Student: What chemical problem does this site pose for a binder?

Tutor: The target is a dienelactone hydrolase domain-containing protein from Thalassotalea, and its site mixes aromatic and aliphatic side chains with polar and charged ones. A binder has to cover the greasy parts while making up for the water it strips from the rest. All structures and binding effects here are computed rather than measured.

Student: The target sequence is: MFNKHIVLSDIFGRTGALEKFVDALPFSSIIVDPYNGKKMTFADEQQAYQYFTEHVGLEAYTEKLHQVLLNTNYNVQLIGFSVGASIIWRISDRHYEGIIQNAFLFYGSQIRHSLDIEPTFTVNVICPIKERHFDITAFKLAITDKNKVNIIQSHYLHGFMNECSTNFDLEGYRKFKQFIVKYSTDPNIISGI

The starting design, a 63-residue minibinder, is: MVKQSEDYENMIKDIGYYVSRIEGELEEFVRKNGAPLDKIMDFLRKNATEEELEDVKDYLAHW

Backbone model:
Amino acid sequence: MFNKHIVLSDIFGRTGALEKFVDALPFSSIIVDPYNGKKMTFADEQQAYQYFTEHVGLEAYTEKLHQVLLNTNYNVQLIGFSVGASIIWRISDRHYEGIIQNAFLFYGSQIRHSLDIEPTFTVNVICPIKERHFDITAFKLAITDKNKVNIIQSHYLHGFMNECSTNFDLEGYRKFKQFIVKYSTDPNIISGI
Amino acid sequence: MVKQSEDYENMIKDIGYYVSRIEGELEEFVRKNGAPLDKIMDFLRKNATEEELEDVKDYLAHW
């Protein structure tokens, strides 16, 4: 095992779908979630969102990732989904002794609230084909000139990497798993747009 | 009800985009009632289309 990954969950936390994704990667990976590894049994989206916002929140989840990285003494790549992508962005202006080789930020819609951050490591922002509640074109323009930011436009909806999402897309899932694997061995590969 | 600071305000704005047809009614409801998410969802069940409600649920799932 030559590369290690830290995978940041969405608001649902550690799920069977996320564990399956991690197990499919040819890497040593750990999952960081908002709930200290507890598998939550949320009845629906509303319950998950209420629980996350009332008991955790963006700041606490960001600080949890920060503490994990401070205690990490090996080179890693970061993979984040939804709010997990957004907290990677929120810590990305900090320095971690060069251990973070790069990051993959899948559909981090809350990044739009922290656009002044300047990443200190390479960040691959994978954008969904659309987001209805904000202008994704304006979002991309706001970050395109940042030194360490690669924008990767996908043809898939928010949640396309999550087997439990109604937006799950098998083609996109396979494509971006393969992209993560190839990028981990040769970061100079051509990114798809 | 515990009112979230910036995250709550952003959530209300985001939901408004998904229910743009009734956005003004939602904003007035929130101002008058100081609505927690439970009350907002009850309002939407009464006033939003099934498609709009499903879009809001999807938004919450992918926040």

What happens with Y18->L in the binder's first helix and D38->Y in its third?

Tutor: The starting design has no reliable placement on the target, so neither old residue has known partners. The mutant scores below it and is also unplaced, leaving no contacts to explain why. The start remains the running best.

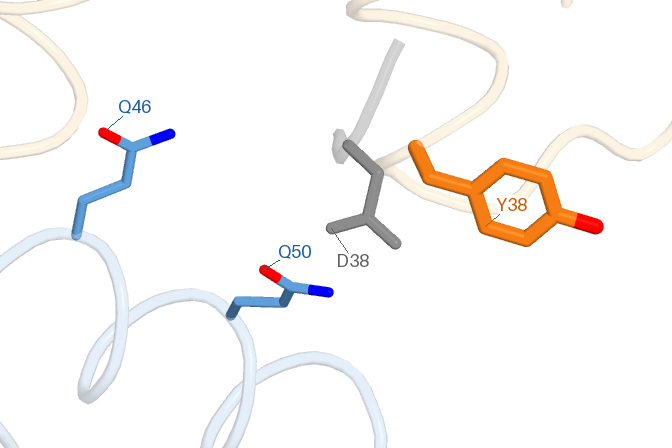
D38->Y near target Q46 and Q50, with the old side chain in gray, the new one in orange and target residues in blue. Throughout, dashed lines are the polar contacts of just the one model drawn; the discussion ignores those that don't recur across predictions.

Student: And L37->R, putting a charge on the third helix?

Tutor: L37 has no defined partners either. This mutant is predicted to bind more weakly and is dropped. It finds no convincing pose, so I can only suggest that the position prefers a nonpolar side chain.

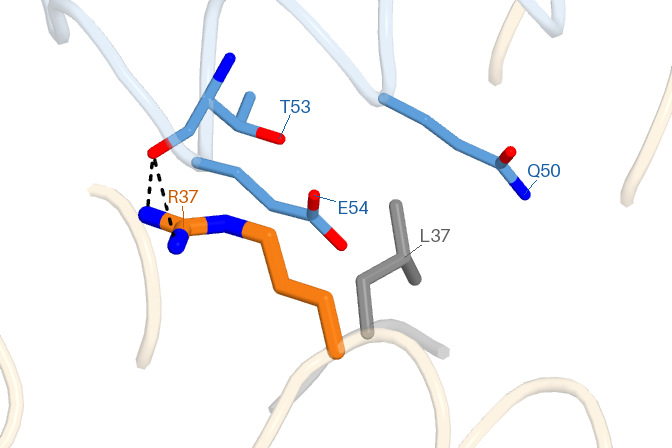
L37->R near target Q50, T53 and E54, with the old binder laid onto the new pose.

Student: What about Q4->E, in the loop at the binder's N-terminus?

Tutor: Q4 has no established contacts. Predicted binding is essentially unchanged and the docking stays uncertain, so Q4 stays.

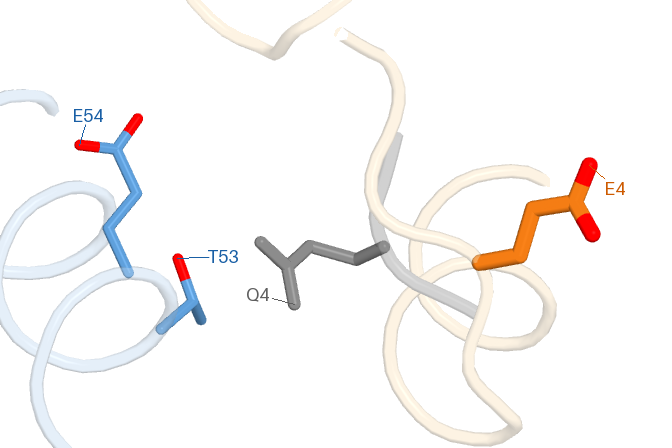
Q4->E near target T53 and E54.

Student: Suppose we combine K57->E in the fourth helix with W63->T at the C-terminus?

Tutor: Again, the old residues have no contacts we can trust. The mutant scores about level with the start, still without a settled pose, and neither mutation is kept.

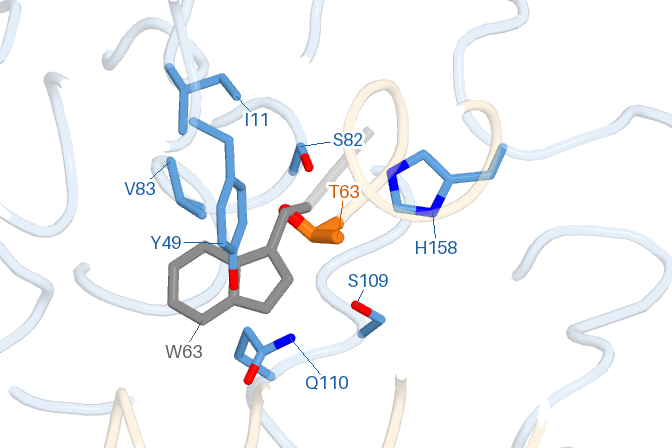
W63->T among target I11, Y49, V83, S109 and Q110.

Student: How about L37->F with L60->M in the fourth helix?

Tutor: Both leucines begin without assigned partners. Computed binding goes up, and this becomes the running best. A credible pose appears, with F37 lying against target Q46, Y49 and Q50, and M60 against Q46 and Y49. A flat ring and a flexible thioether plausibly cover this helical face well together, though I can't divide the credit.

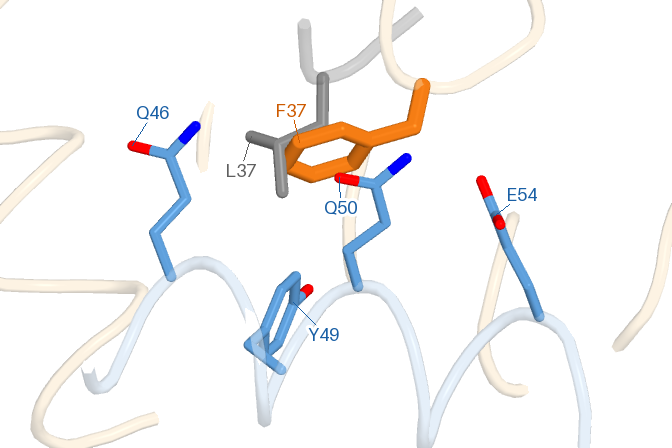
L37->F beside target Q46, Y49, Q50 and E54.

Student: What if we reverse one, F37->L, and add H62->K in the tail?

Tutor: F37 has the contacts just described. Binder H62 touches target H158, hydrogen-bonds to N167, and makes backbone hydrogen bonds with S109 and H133. The pair is expected to hurt, so we keep F37 and H62. The pose becomes unreliable again, which could reflect the loss of either ring.

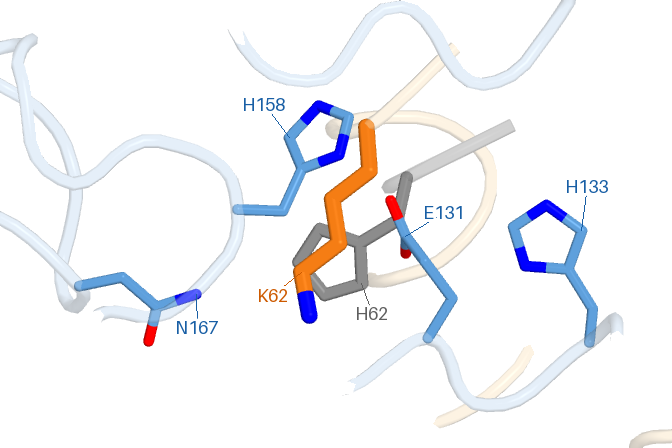
H62->K near target E131, H133, H158 and N167.

Student: What does Y18->L do alone, on this background?

Tutor: Y18 rests against target R132 and H133 and hydrogen-bonds to their backbone. Predicted binding is improved, and L18 joins the running best. Leucine touches the same residues without those bonds. Elsewhere, binder M41 reaches target Q46, while W63 loses contact with I11 and its backbone bonds with Q110 and R112. Perhaps the smaller side chain lets the helix settle better. Its earlier failure came alongside D38->Y, in a binder with no clear pose.

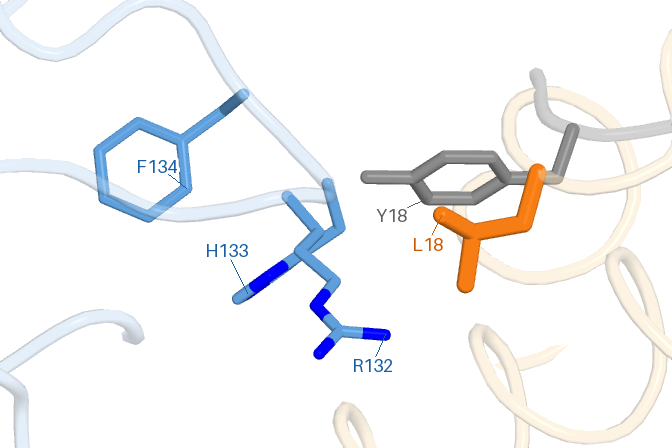
Y18->L beside target R132, H133 and F134.

Student: And W63->V at the end of the tail?

Tutor: The tryptophan touches target Y49, F52, L58, V83 and Q110. The valine mutant is predicted to bind more tightly and is carried forward. V63 meets I11 and Y49 and makes a backbone hydrogen bond with S109. Binder D14 gains a hydrogen bond to target H113, and binder Y59 one to Y49, although M41 leaves Q46. The bulky indole may have kept its neighbours from seating properly.

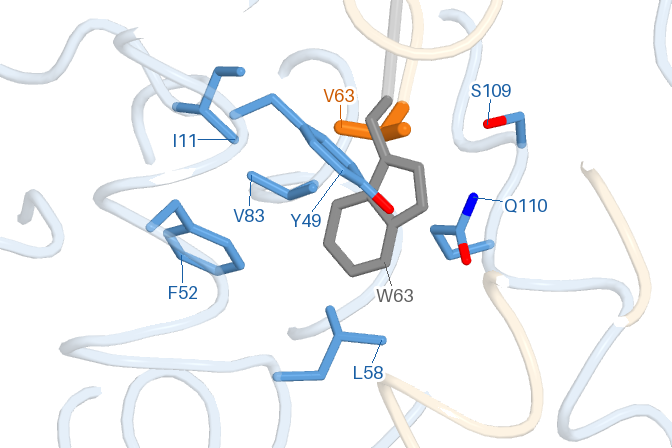
W63->V among target I11, Y49, F52, L58, V83, S109 and Q110.

Student: What about I12->V in the first helix?

Tutor: Binder I12 makes no consistent contact with the target. Computed binding hardly moves, so isoleucine stays. Valine makes none either, and a methyl group away from the interface probably matters little.

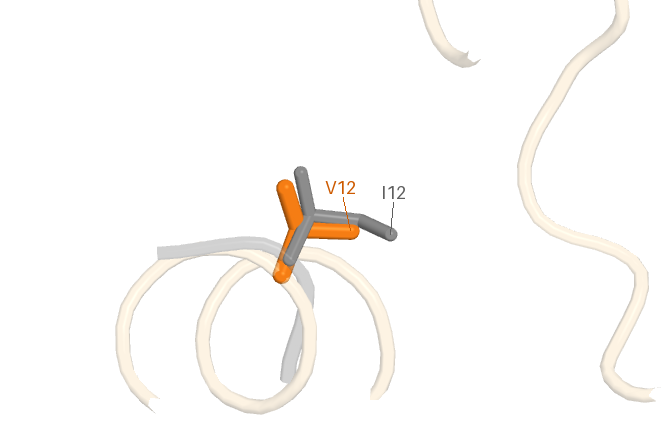
I12->V, with no target residue close enough to draw.

Student: Now take D7->E, Y59->F, H62->Y and V63->L together.

Tutor: D7, in the first helix, touches target G57 and L58 and hydrogen-bonds to the L58 backbone. Y59, in the fourth, lies against Y49 and H133 and hydrogen-bonds to Y49. H62 engages S109, H158 and N167, while V63 sits by I11, Y49 and S109. Predicted binding is sharply reduced, and all four are discarded.

E7 adds target T53, Y62 adds H133, and L63 adds F52, V83 and Q110. However, F59 has no hydroxyl to offer Y49, and the bonds from binder D14 to H113 and from position 62 to H158 disappear. Extra bulk may be displacing polar pairings, but no single mutation can be blamed.

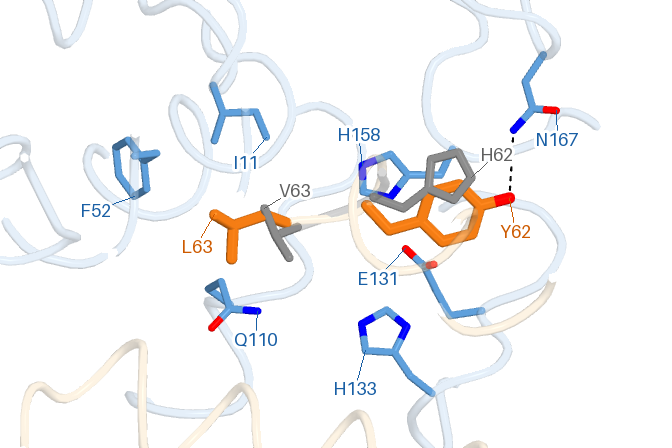
V63->L and H62->Y near target I11, F52, Q110, H133, H158 and N167.

Student: How do Q4->M, K13->E, P36->T and H62->N fare as a set?

Tutor: Q4, the first-helix K13 and the loop residue P36 have no steady target partners, while H62 still engages S109, H158 and N167. This mutant scores above the running best and replaces it. E13 now touches target H113, whereas M4 and T36 stay out of contact. N62 keeps the backbone bonds with S109 and H158 but loses the bond to N167, and binder D7 stops nestling against L58. An acid may suit the neighbourhood of target R112 better than lysine, though the gain belongs to the whole set.

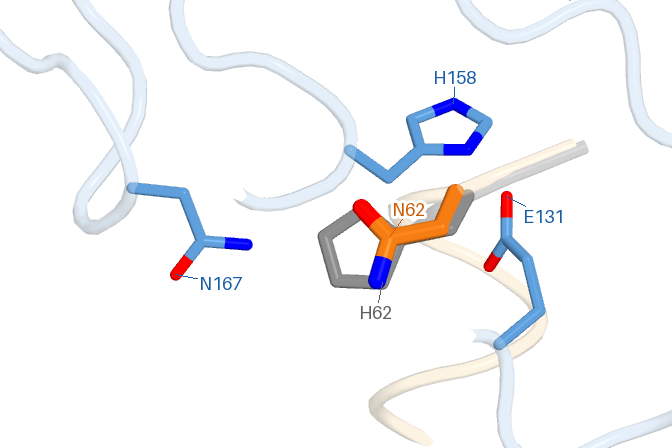
H62->N near target E131, H158 and N167.

Student: What does M60->S do?

Tutor: M60 lies against target Q46 and Y49. Computed binding goes down steeply, so methionine stays. Serine still reaches both, and E45 too, but binder N10 loses a hydrogen bond to target H113. A short polar side chain probably buries much less of that surface, even when it has the same neighbours.

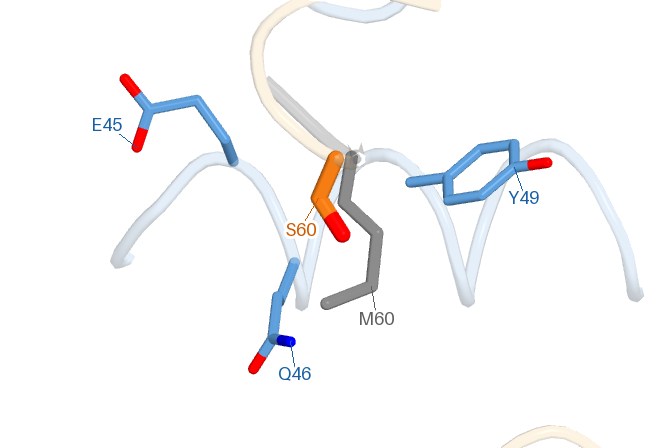
M60->S beside target E45, Q46 and Y49.

Student: And D55->E, in the fourth helix?

Tutor: D55 forms a salt bridge with target R132. The mutant scores about the same as the running best, which keeps aspartate. Glutamate preserves the bridge and also leans against the arginine, suggesting that charge matters more here than length.

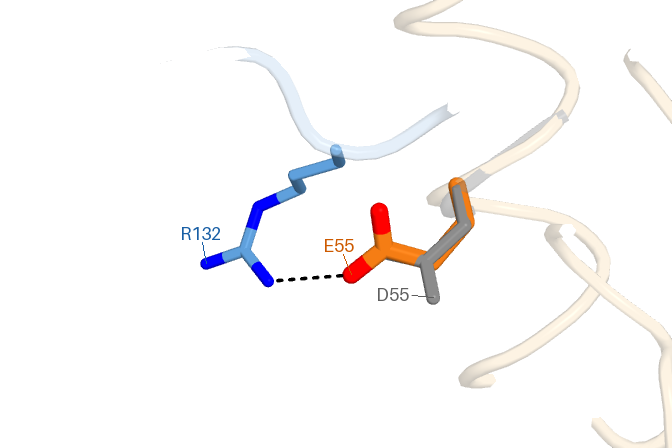
D55->E beside target R132.

Student: What about V19->N, just past the first helix?

Tutor: V19 has no lasting contact with the target. The mutation is expected to help, and it enters the running best. N19 has no such contact either, but binder E6 now meets target L58, D7 meets T53, and Y8 hydrogen-bonds to T53. Meanwhile, L18 leaves H133 and Y59 loses its bond to Y49. Asparagine often suits helix ends and might reposition this helix, but that is conjecture.

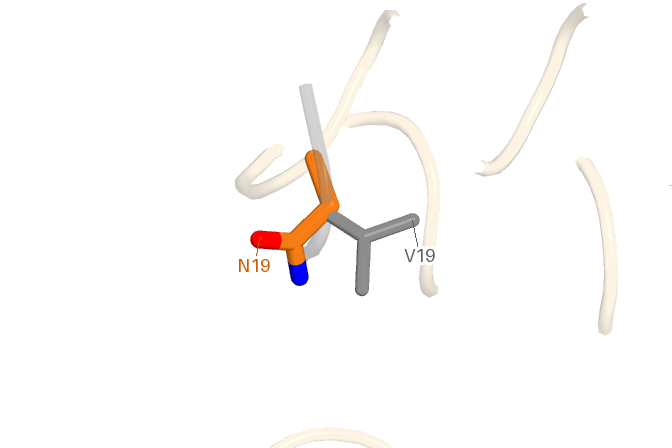
V19->N, with no target residue near enough to show.

Student: What happens with E13->K, G16->L and Y17->G in the first helix, plus F37->L?

Tutor: By now E13 forms a salt bridge with target R112 and touches H113. G16 has no regular partner, Y17 spreads across R132, H133, F134 and D135, and F37 covers Q46, Y49 and Q50. The mutant is predicted to bind far more weakly and is rejected.

K13 only grazes H113, L16 and G17 make no steady contact, and L37 misses Q46. Binder N10 and D14 lose hydrogen bonds to target Q110, and E6 leaves L58 and approaches the like-charged E59. Reversing a paired charge and removing aromatic surface are both plausible causes, but these mutations don't separate them.

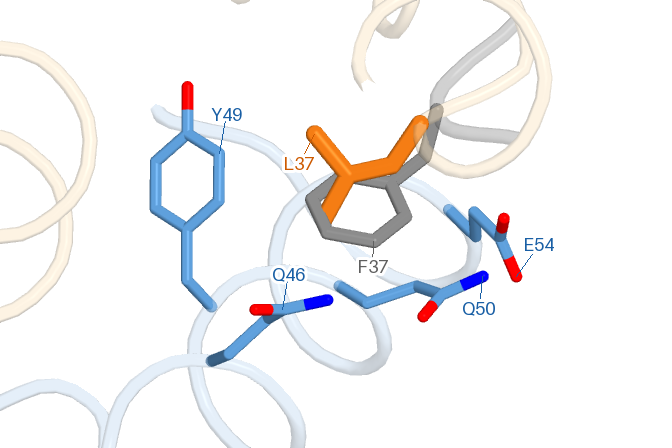
F37->L beside target Q46, Y49, Q50 and E54.

Student: Which design comes out best overall?

Tutor: The one that gained N19. It carries Q4->M, K13->E, Y18->L, V19->N, P36->T, L37->F, L60->M, H62->N and W63->V, has a confidently modelled interface, and scores far above the start in predicted binding.

Its sequence is: MVKMSEDYENMIEDIGYLNSRIEGELEEFVRKNGATFDKIMDFLRKNATEEELEDVKDYMANV

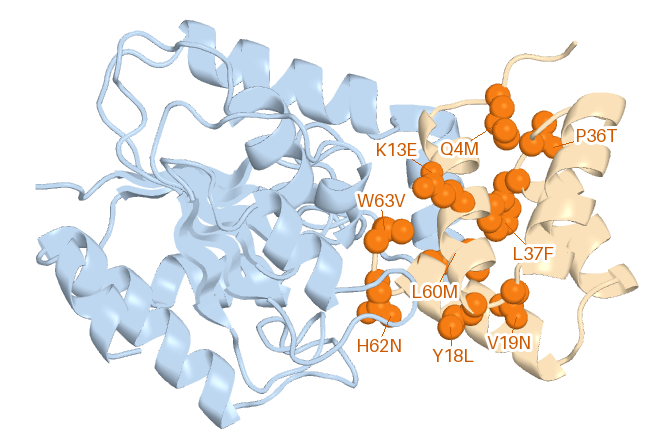
The whole final complex, with the target in pale blue, the binder in pale orange and side chains that differ from the start as orange spheres.

Student: So what does this target want from a binder?

Tutor: The predictions favor substantial nonpolar side chains over target Q46, Y49 and Q50, supplied by binder F37 and M60, with the clearest evidence for methionine. They favor leucine over tyrosine at binder position 18, and valine over tryptophan at 63, beside target I11 and Y49.

Around those, the model pairs acids with the target's arginines: E6 with R90, E13 and D14 with R112, and D55 and D58 with R132. Binder N10, D14 and Y59 hydrogen-bond to target Q110, Y17 covers the loop from R132 to D135, and N62 meets S109 and H158. Most of these are not tested singly. Asparagine at 19 is also favored, apparently indirectly.

The predictions argue against serine at 60 and, less directly, against a bulky tail, lysine at 13, or giving up the rings at 17 and 37. Touching more target residues does not by itself improve predicted binding.